Designing a minibinder against the anti-sigma F factor antagonist

This site on the anti-sigma F factor antagonist from Bacillota mixes greasy isoleucine, methionine and phenylalanine side chains with serines and charged groups, on helices and adjoining loops. The chemical problem is to cover the nonpolar surface without leaving nearby polar groups stranded. All structures and outcomes here are computed predictions, untested by experiment.

Target sequence: MWLEKKGEALIVRLEGELDHHYASKIKDGIDGAIMVGDVRKIIFDFSRVVFMDSSGIGTIIGRYKLMQAVGGSVCAFGMSKRLNKIIAMSGILKIITIYKTEQEATGGCG

Starting binder: MSAAERRRKRRLKKLIASALQKMANYYLNGGDELYERRHHHHHHHLSRAARARAKAINDEARRTFDKAKKEFFALD

Predicted complex (target, then binder):
Amino acid sequence: MWLEKKGEALIVRLEGELDHHYASKIKDGIDGAIMVGDVRKIIFDFSRVVFMDSSGIGTIIGRYKLMQAVGGSVCAFGMSKRLNKIIAMSGILKIITIYKTEQEATGGCG
Amino acid sequence: MSAAERRRKRRLKKLIASALQKMANYYLNGGDELYERRHHHHHHHLSRAARARAKAINDEARRTFDKAKKEFFALD
């Protein structure tokens, strides 16, 4: 996991499988960055993510709820077509927009 | 892919969608333990029994999602 702050956007670069152990690290890292302040957008980089279990999904939704409480936003980019088939079957994409590229996410997340 | 496999894939899609909806409802309604660090007192008005039931529903939804997703991709 790699966190990169660009202005008021926190880019969360992820890789591999988002299991319960990794999900815990993501939650702690993001929550810490939000508590420092000045984070109005969370942008998840899924371009190197190959799998996501229920813990990974719950973490993403949980961070969405946290950001909504402070008037911020959450989006993502780079999700694989295979993984997106599963996520697109639900209403979760109405909560979080998935873009193709980082540039699109940075410009569109709002 | 056989007709039977196509029918199973459709059933798995429905199970996955339902499980994701239940998970989303749980986490959006303050079910994530990390939200408790930032919660306001009004979210604590759910009874202990109501919170336990909500967690049980989410736990079942998580198991359903993880299992159905693995089977879905095995057919893919």

The 76-residue starting binder cannot be placed on the target with confidence. It is the first running best, and each variant is made from and compared with the running best of the moment.

1. K to Q at position 69 gives a far better predicted binder, which becomes the running best. A defined pose emerges, with Q69, on the binder's third helix, lying against target F51 and I86 and hydrogen bonding to the backbone of target M52. A neutral amide probably suits this greasy spot better than a charged amine.

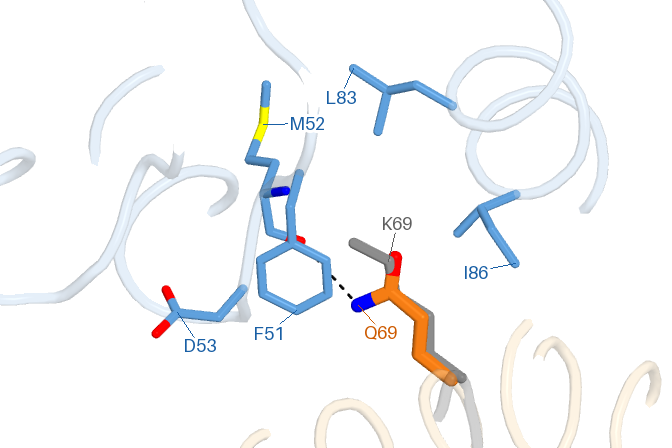
K to Q at binder position 69 near target F51, M52 and I86, with the old side chain gray, the new one orange and target residues blue. Only one of the repeated predictions is pictured each time, with dashes for its possible hydrogen bonds; the discussion ignores those that don't recur across predictions.

2. With Y to D at position 27 and F to Y at position 73, the variant is a poorer predicted binder. On the first helix, Y27 covers target G58 and I61, whereas D27 reaches only I61. Y73 adds target F51 and a hydrogen bond to the R82 backbone, but binder F72 leaves target M89. The losses apparently outweigh the gains.

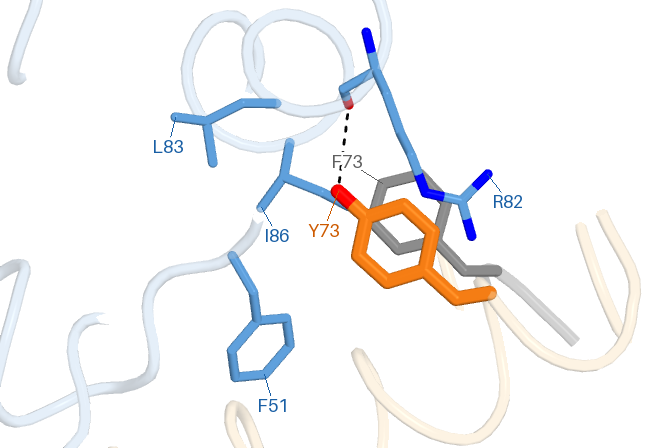
F to Y at binder position 73, beside target F51, R82 and I86.

3. D to S at position 66 and F to L at position 73 make a far poorer predicted binder, with no reliable pose. In the running best, D66 hydrogen bonds to target S54 and its backbone, despite the like charge of target D53 nearby, and F73 rests on target R82 and I86. Either edit could be responsible.

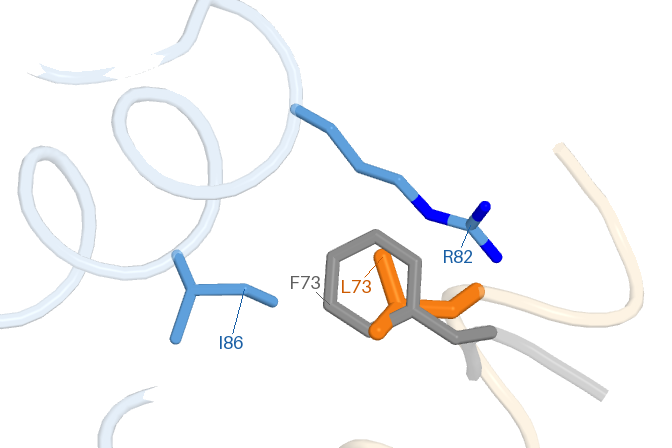
F to L at binder position 73, with target R82 and I86.

4. Pairing R to K at position 62 with D to E at position 76 yields a better predicted binder, and both edits carry forward. K62 still touches target S54 but gives up arginine's hydrogen bonds to S54 and S55. At the binder's tail, D76 only grazes target K85, while the longer E76 forms a salt bridge with it, a plausible though unisolated source of the gain.

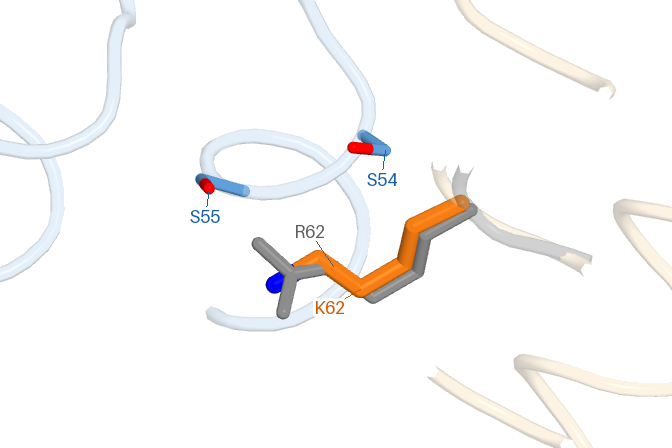
R to K at binder position 62, near target S54 and S55.

5. The variant with Y to M at position 27 and F to Q at position 72 is a poorer predicted binder. M27 keeps target I61 but loses G58. Polar Q72 only brushes the target where F72 covers I86 and M89. Binder Q69 picks up hydrogen bonds to target R82, but binder I16 and F73 lose nonpolar contacts and the E76 salt bridge disappears.

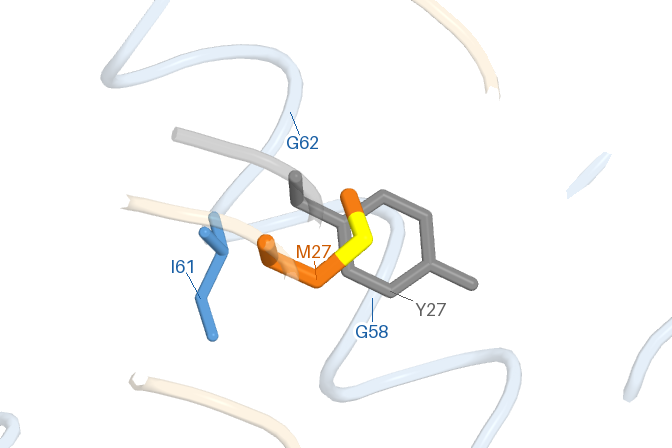
Y to M at binder position 27, facing target G58, I61 and G62.

6. Y to T at position 27 and D to R at position 66 produce a far poorer predicted binder that cannot be placed confidently. The edits remove both the ring over target G58 and I61 and the carboxylate bonded to target S54. Offering target D53 an opposite charge does not rescue this pair.

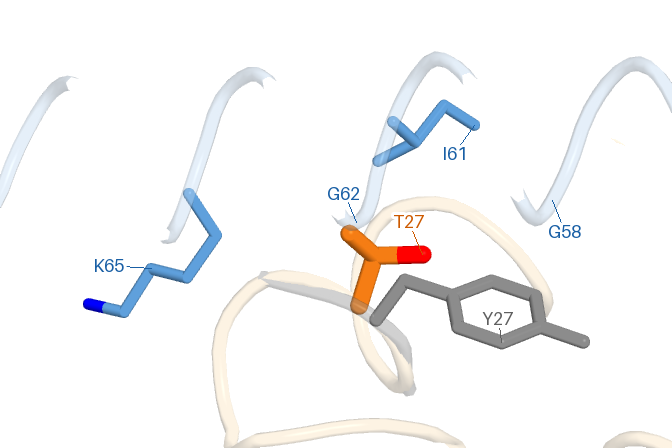
Y to T at binder position 27, laid onto the earlier design's pose near target G58 and I61.

7. M to I at position 23 results in a poorer predicted binder. M23, on the first helix, lies across target S54 and I57. I23 scarcely reaches S54, and binder D66 also stops nestling against that serine. The shorter, branched side chain seems to lack methionine's reach.

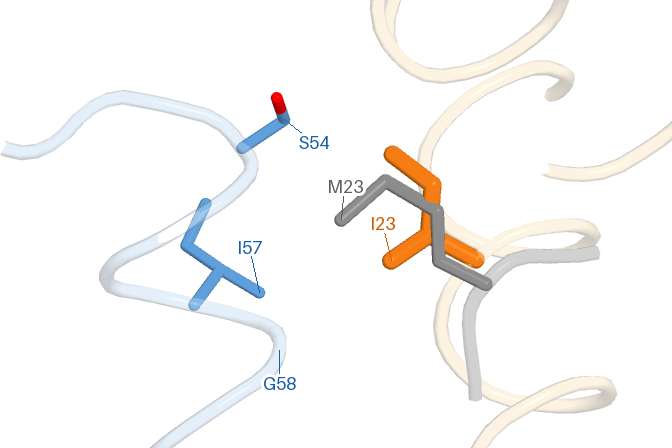
M to I at binder position 23, with target S54, I57 and G58.

8. After K to L at position 62, the design is a poorer predicted binder. L62 stays against target S54 and adds a backbone hydrogen bond to it, while binder F72 gains target K85. These contacts do not explain the decline, though leucine may be ill suited to such polar surroundings.

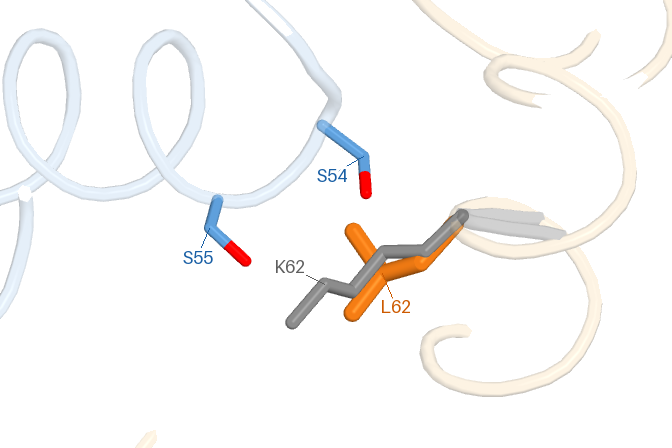
K to L at binder position 62, beside target S54 and S55.

9. Y to N at position 27 also gives a poorer predicted binder. N27 touches target G58 and I61, just as tyrosine does. Glycine leaves an open patch on a helix, which a broad ring presumably covers better than a small amide.

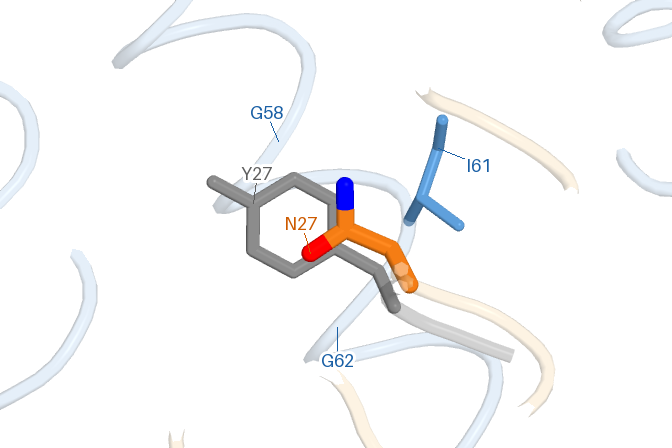
Y to N at binder position 27, over target G58, I61 and G62.

10. R to L at position 38 with Q to M at position 69 makes a poorer predicted binder. On the second helix, L38 finds target L66, where arginine has no lasting contact, and binder D32 gains a salt bridge to target R63. However, M69 keeps only target I86, losing F51 and the bond to the M52 backbone, and binder F65 slips off I86. Peripheral gains seem not to repay central losses.

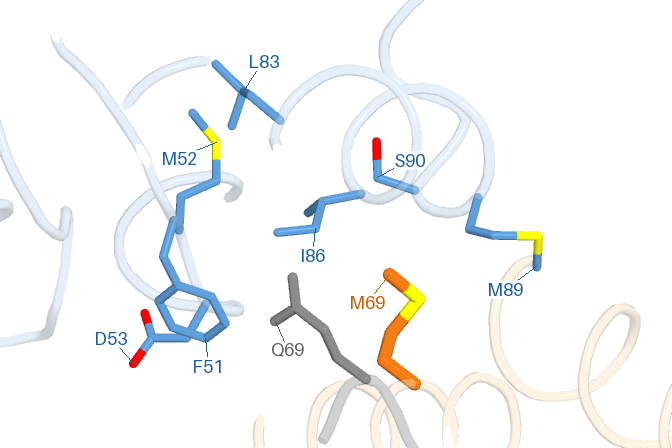
Q to M at binder position 69, among target F51, M52 and I86.

11. A to V at position 17 and Q to N at position 69 leave a far poorer predicted binder. V17 meets target M89, as alanine does. N69 retains target F51 and the M52 backbone bond but no longer reaches I86. The shorter amide or the added bulk at 17 could be at fault.

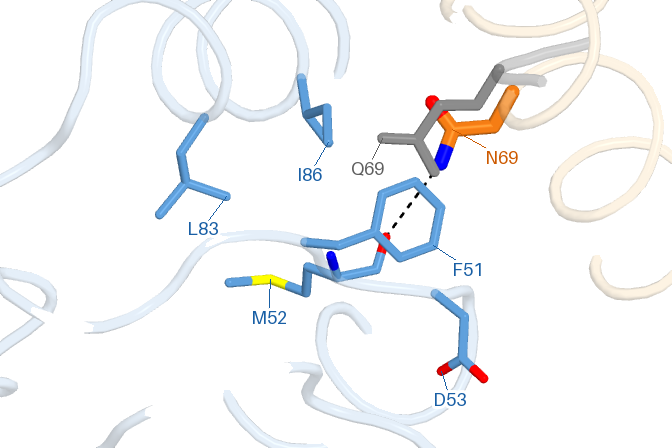
Q to N at binder position 69, near target F51, M52 and I86.

12. Combining A to F at position 17 with L to R at position 34 gives a far poorer predicted binder. Neither residue at loop position 34 holds a persistent target contact here. F17 still touches target M89, but binder F72 loses it. Together with the previous variant, this suggests little spare room at 17, although neither isolates that edit.

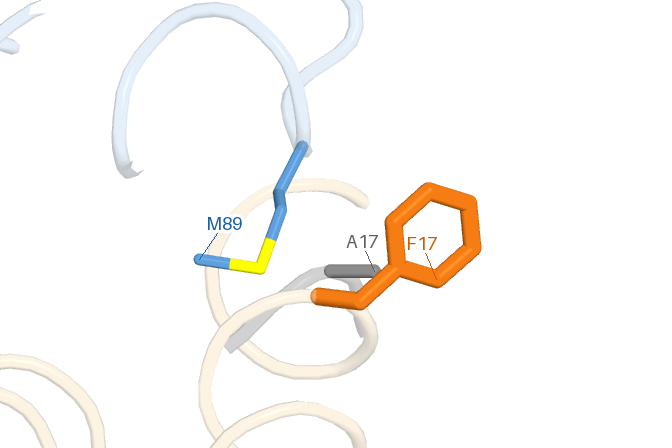
A to F at binder position 17, against target M89.

13. With F to L at position 65, the design is a far poorer predicted binder. From the third helix, F65 spans target D53, S54, I57 and I86. L65 keeps only S54, and binder F72 comes off target M89, even as new contacts form elsewhere. Hydrophobicity alone seems insufficient, with the ring's breadth needed to bridge the target's helices.

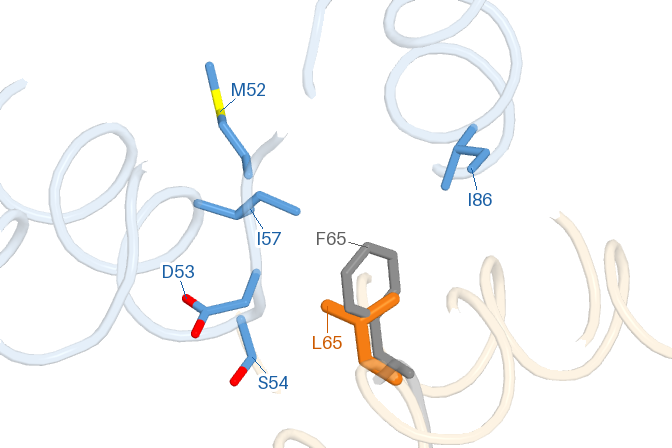
F to L at binder position 65, with target D53, S54, I57 and I86.

14. K to S at position 62 and F to L at position 73 give a better predicted binder, the new running best. S62 only skims target S54, where lysine rests against it. L73 keeps target R82 and I86 and adds F51, while binder F72 gains target K85. Leucine may fit this corner more snugly, but the edits are not separated. Its tolerance here points to the loss of D66 as the likelier trouble in variant 3.

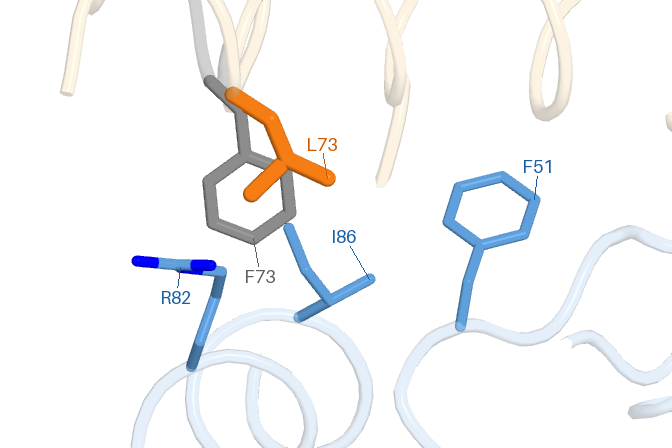
F to L at binder position 73, beside target F51, R82 and I86.

15. F to V at position 72 makes a far poorer predicted binder. F72 covers target K85, I86 and M89, whereas V72 holds no lasting contact, and the salt bridge from binder E76 to K85 goes too. Valine is probably too short, and the ring may also steady the binder's tail.

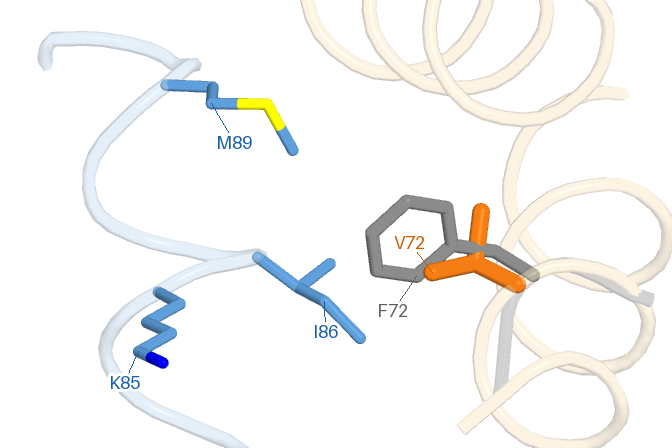
F to V at binder position 72, facing target K85, I86 and M89.

16. The variant carrying M to L at position 23 and Y to L at position 27 is a poorer predicted binder. L27 keeps target G58 and I61 and adds a backbone hydrogen bond to target K65. L23 loses target I57, and binder D66 sits less closely on target S54. This echoes isoleucine at 23, again suggesting that methionine's length matters.

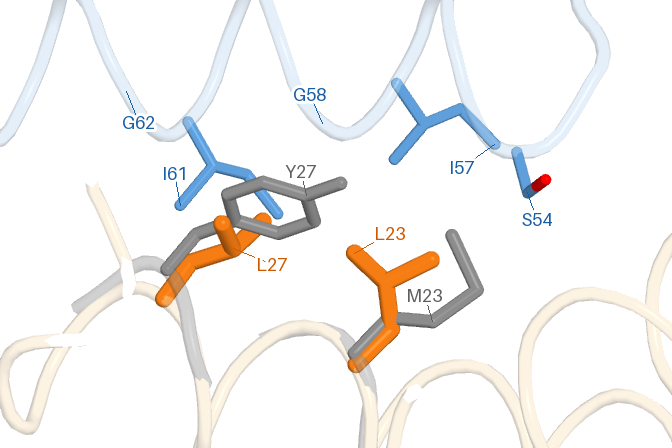
M to L at binder position 23 and Y to L at position 27, along target S54, I57, G58 and I61.

17. K to E at position 13 with Y to F at position 27 yields a poorer predicted binder. E13 still touches target M89, and F27 still covers target G58 and I61. The contacts cannot say whether the charge reversal or the missing hydroxyl is responsible.

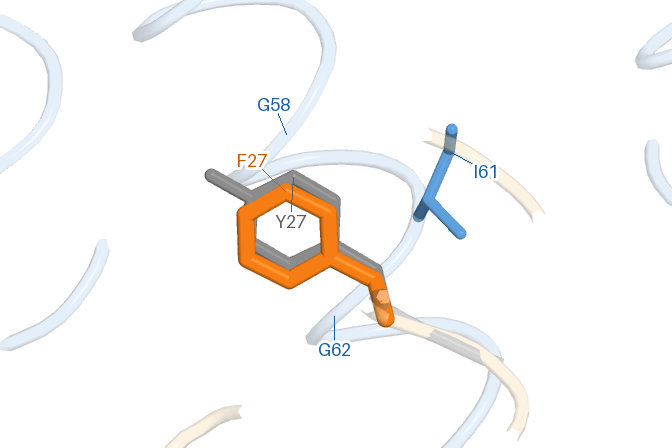
Y to F at binder position 27, over target G58, I61 and G62.

18. S to A at position 18 and E to L at position 36 give about as good a predicted binder, and the running best stays. Neither position engages the target consistently, before or after, which fits the lack of change.

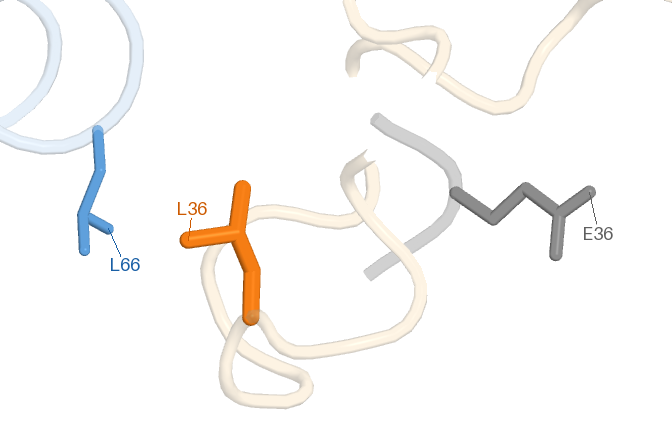
E to L at binder position 36 with target L66, the old binder laid onto the new pose.

The overall best is variant 14, a far better predicted binder than the start, with a confidently modelled interface. It differs from the start by S62, Q69, L73 and E76.

Final sequence: MSAAERRRKRRLKKLIASALQKMANYYLNGGDELYERRHHHHHHHLSRAARARAKAINDEASRTFDKAQKEFLALE

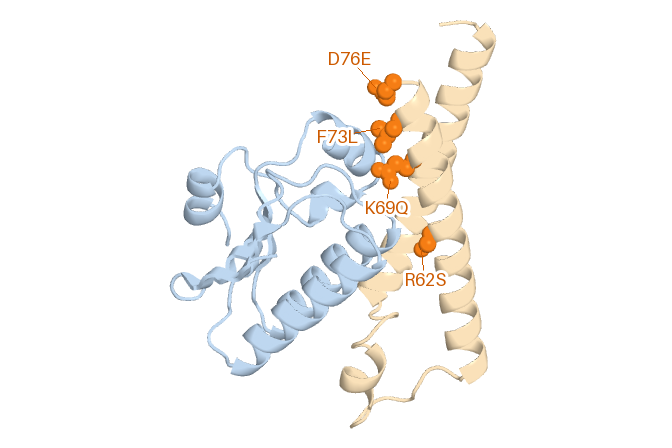
The final complex, with the target pale blue, the binder pale orange and side chains that differ from the start as orange spheres.

The predictions favor a binder that covers the target's nonpolar surface with two helices. On the third helix, they favor aromatic rings at 65, across target I57 and I86, and at 72, over K85, I86 and M89. Position 69 is best served by glutamine, which both reaches target I86 and bonds to the M52 backbone. Keeping D66 against target S54 also looks prudent, although it is only ever edited alongside another position. The combination of small, polar S62, L73 near target F51 and E76 paired with target K85 is favored, with individual shares unresolved.

On the first helix, the predictions favor long, flexible M23 reaching target I57, Y27 over G58 and I61, and probably a small residue at 17 beside M89. Binder I16, L20 and L28 add nonpolar cover but are untested. The edits to avoid are smaller side chains at 65 and 72, lysine at 69, leucine at 62, branched replacements at 23, and trades that give up central packing for extra contacts at the rim.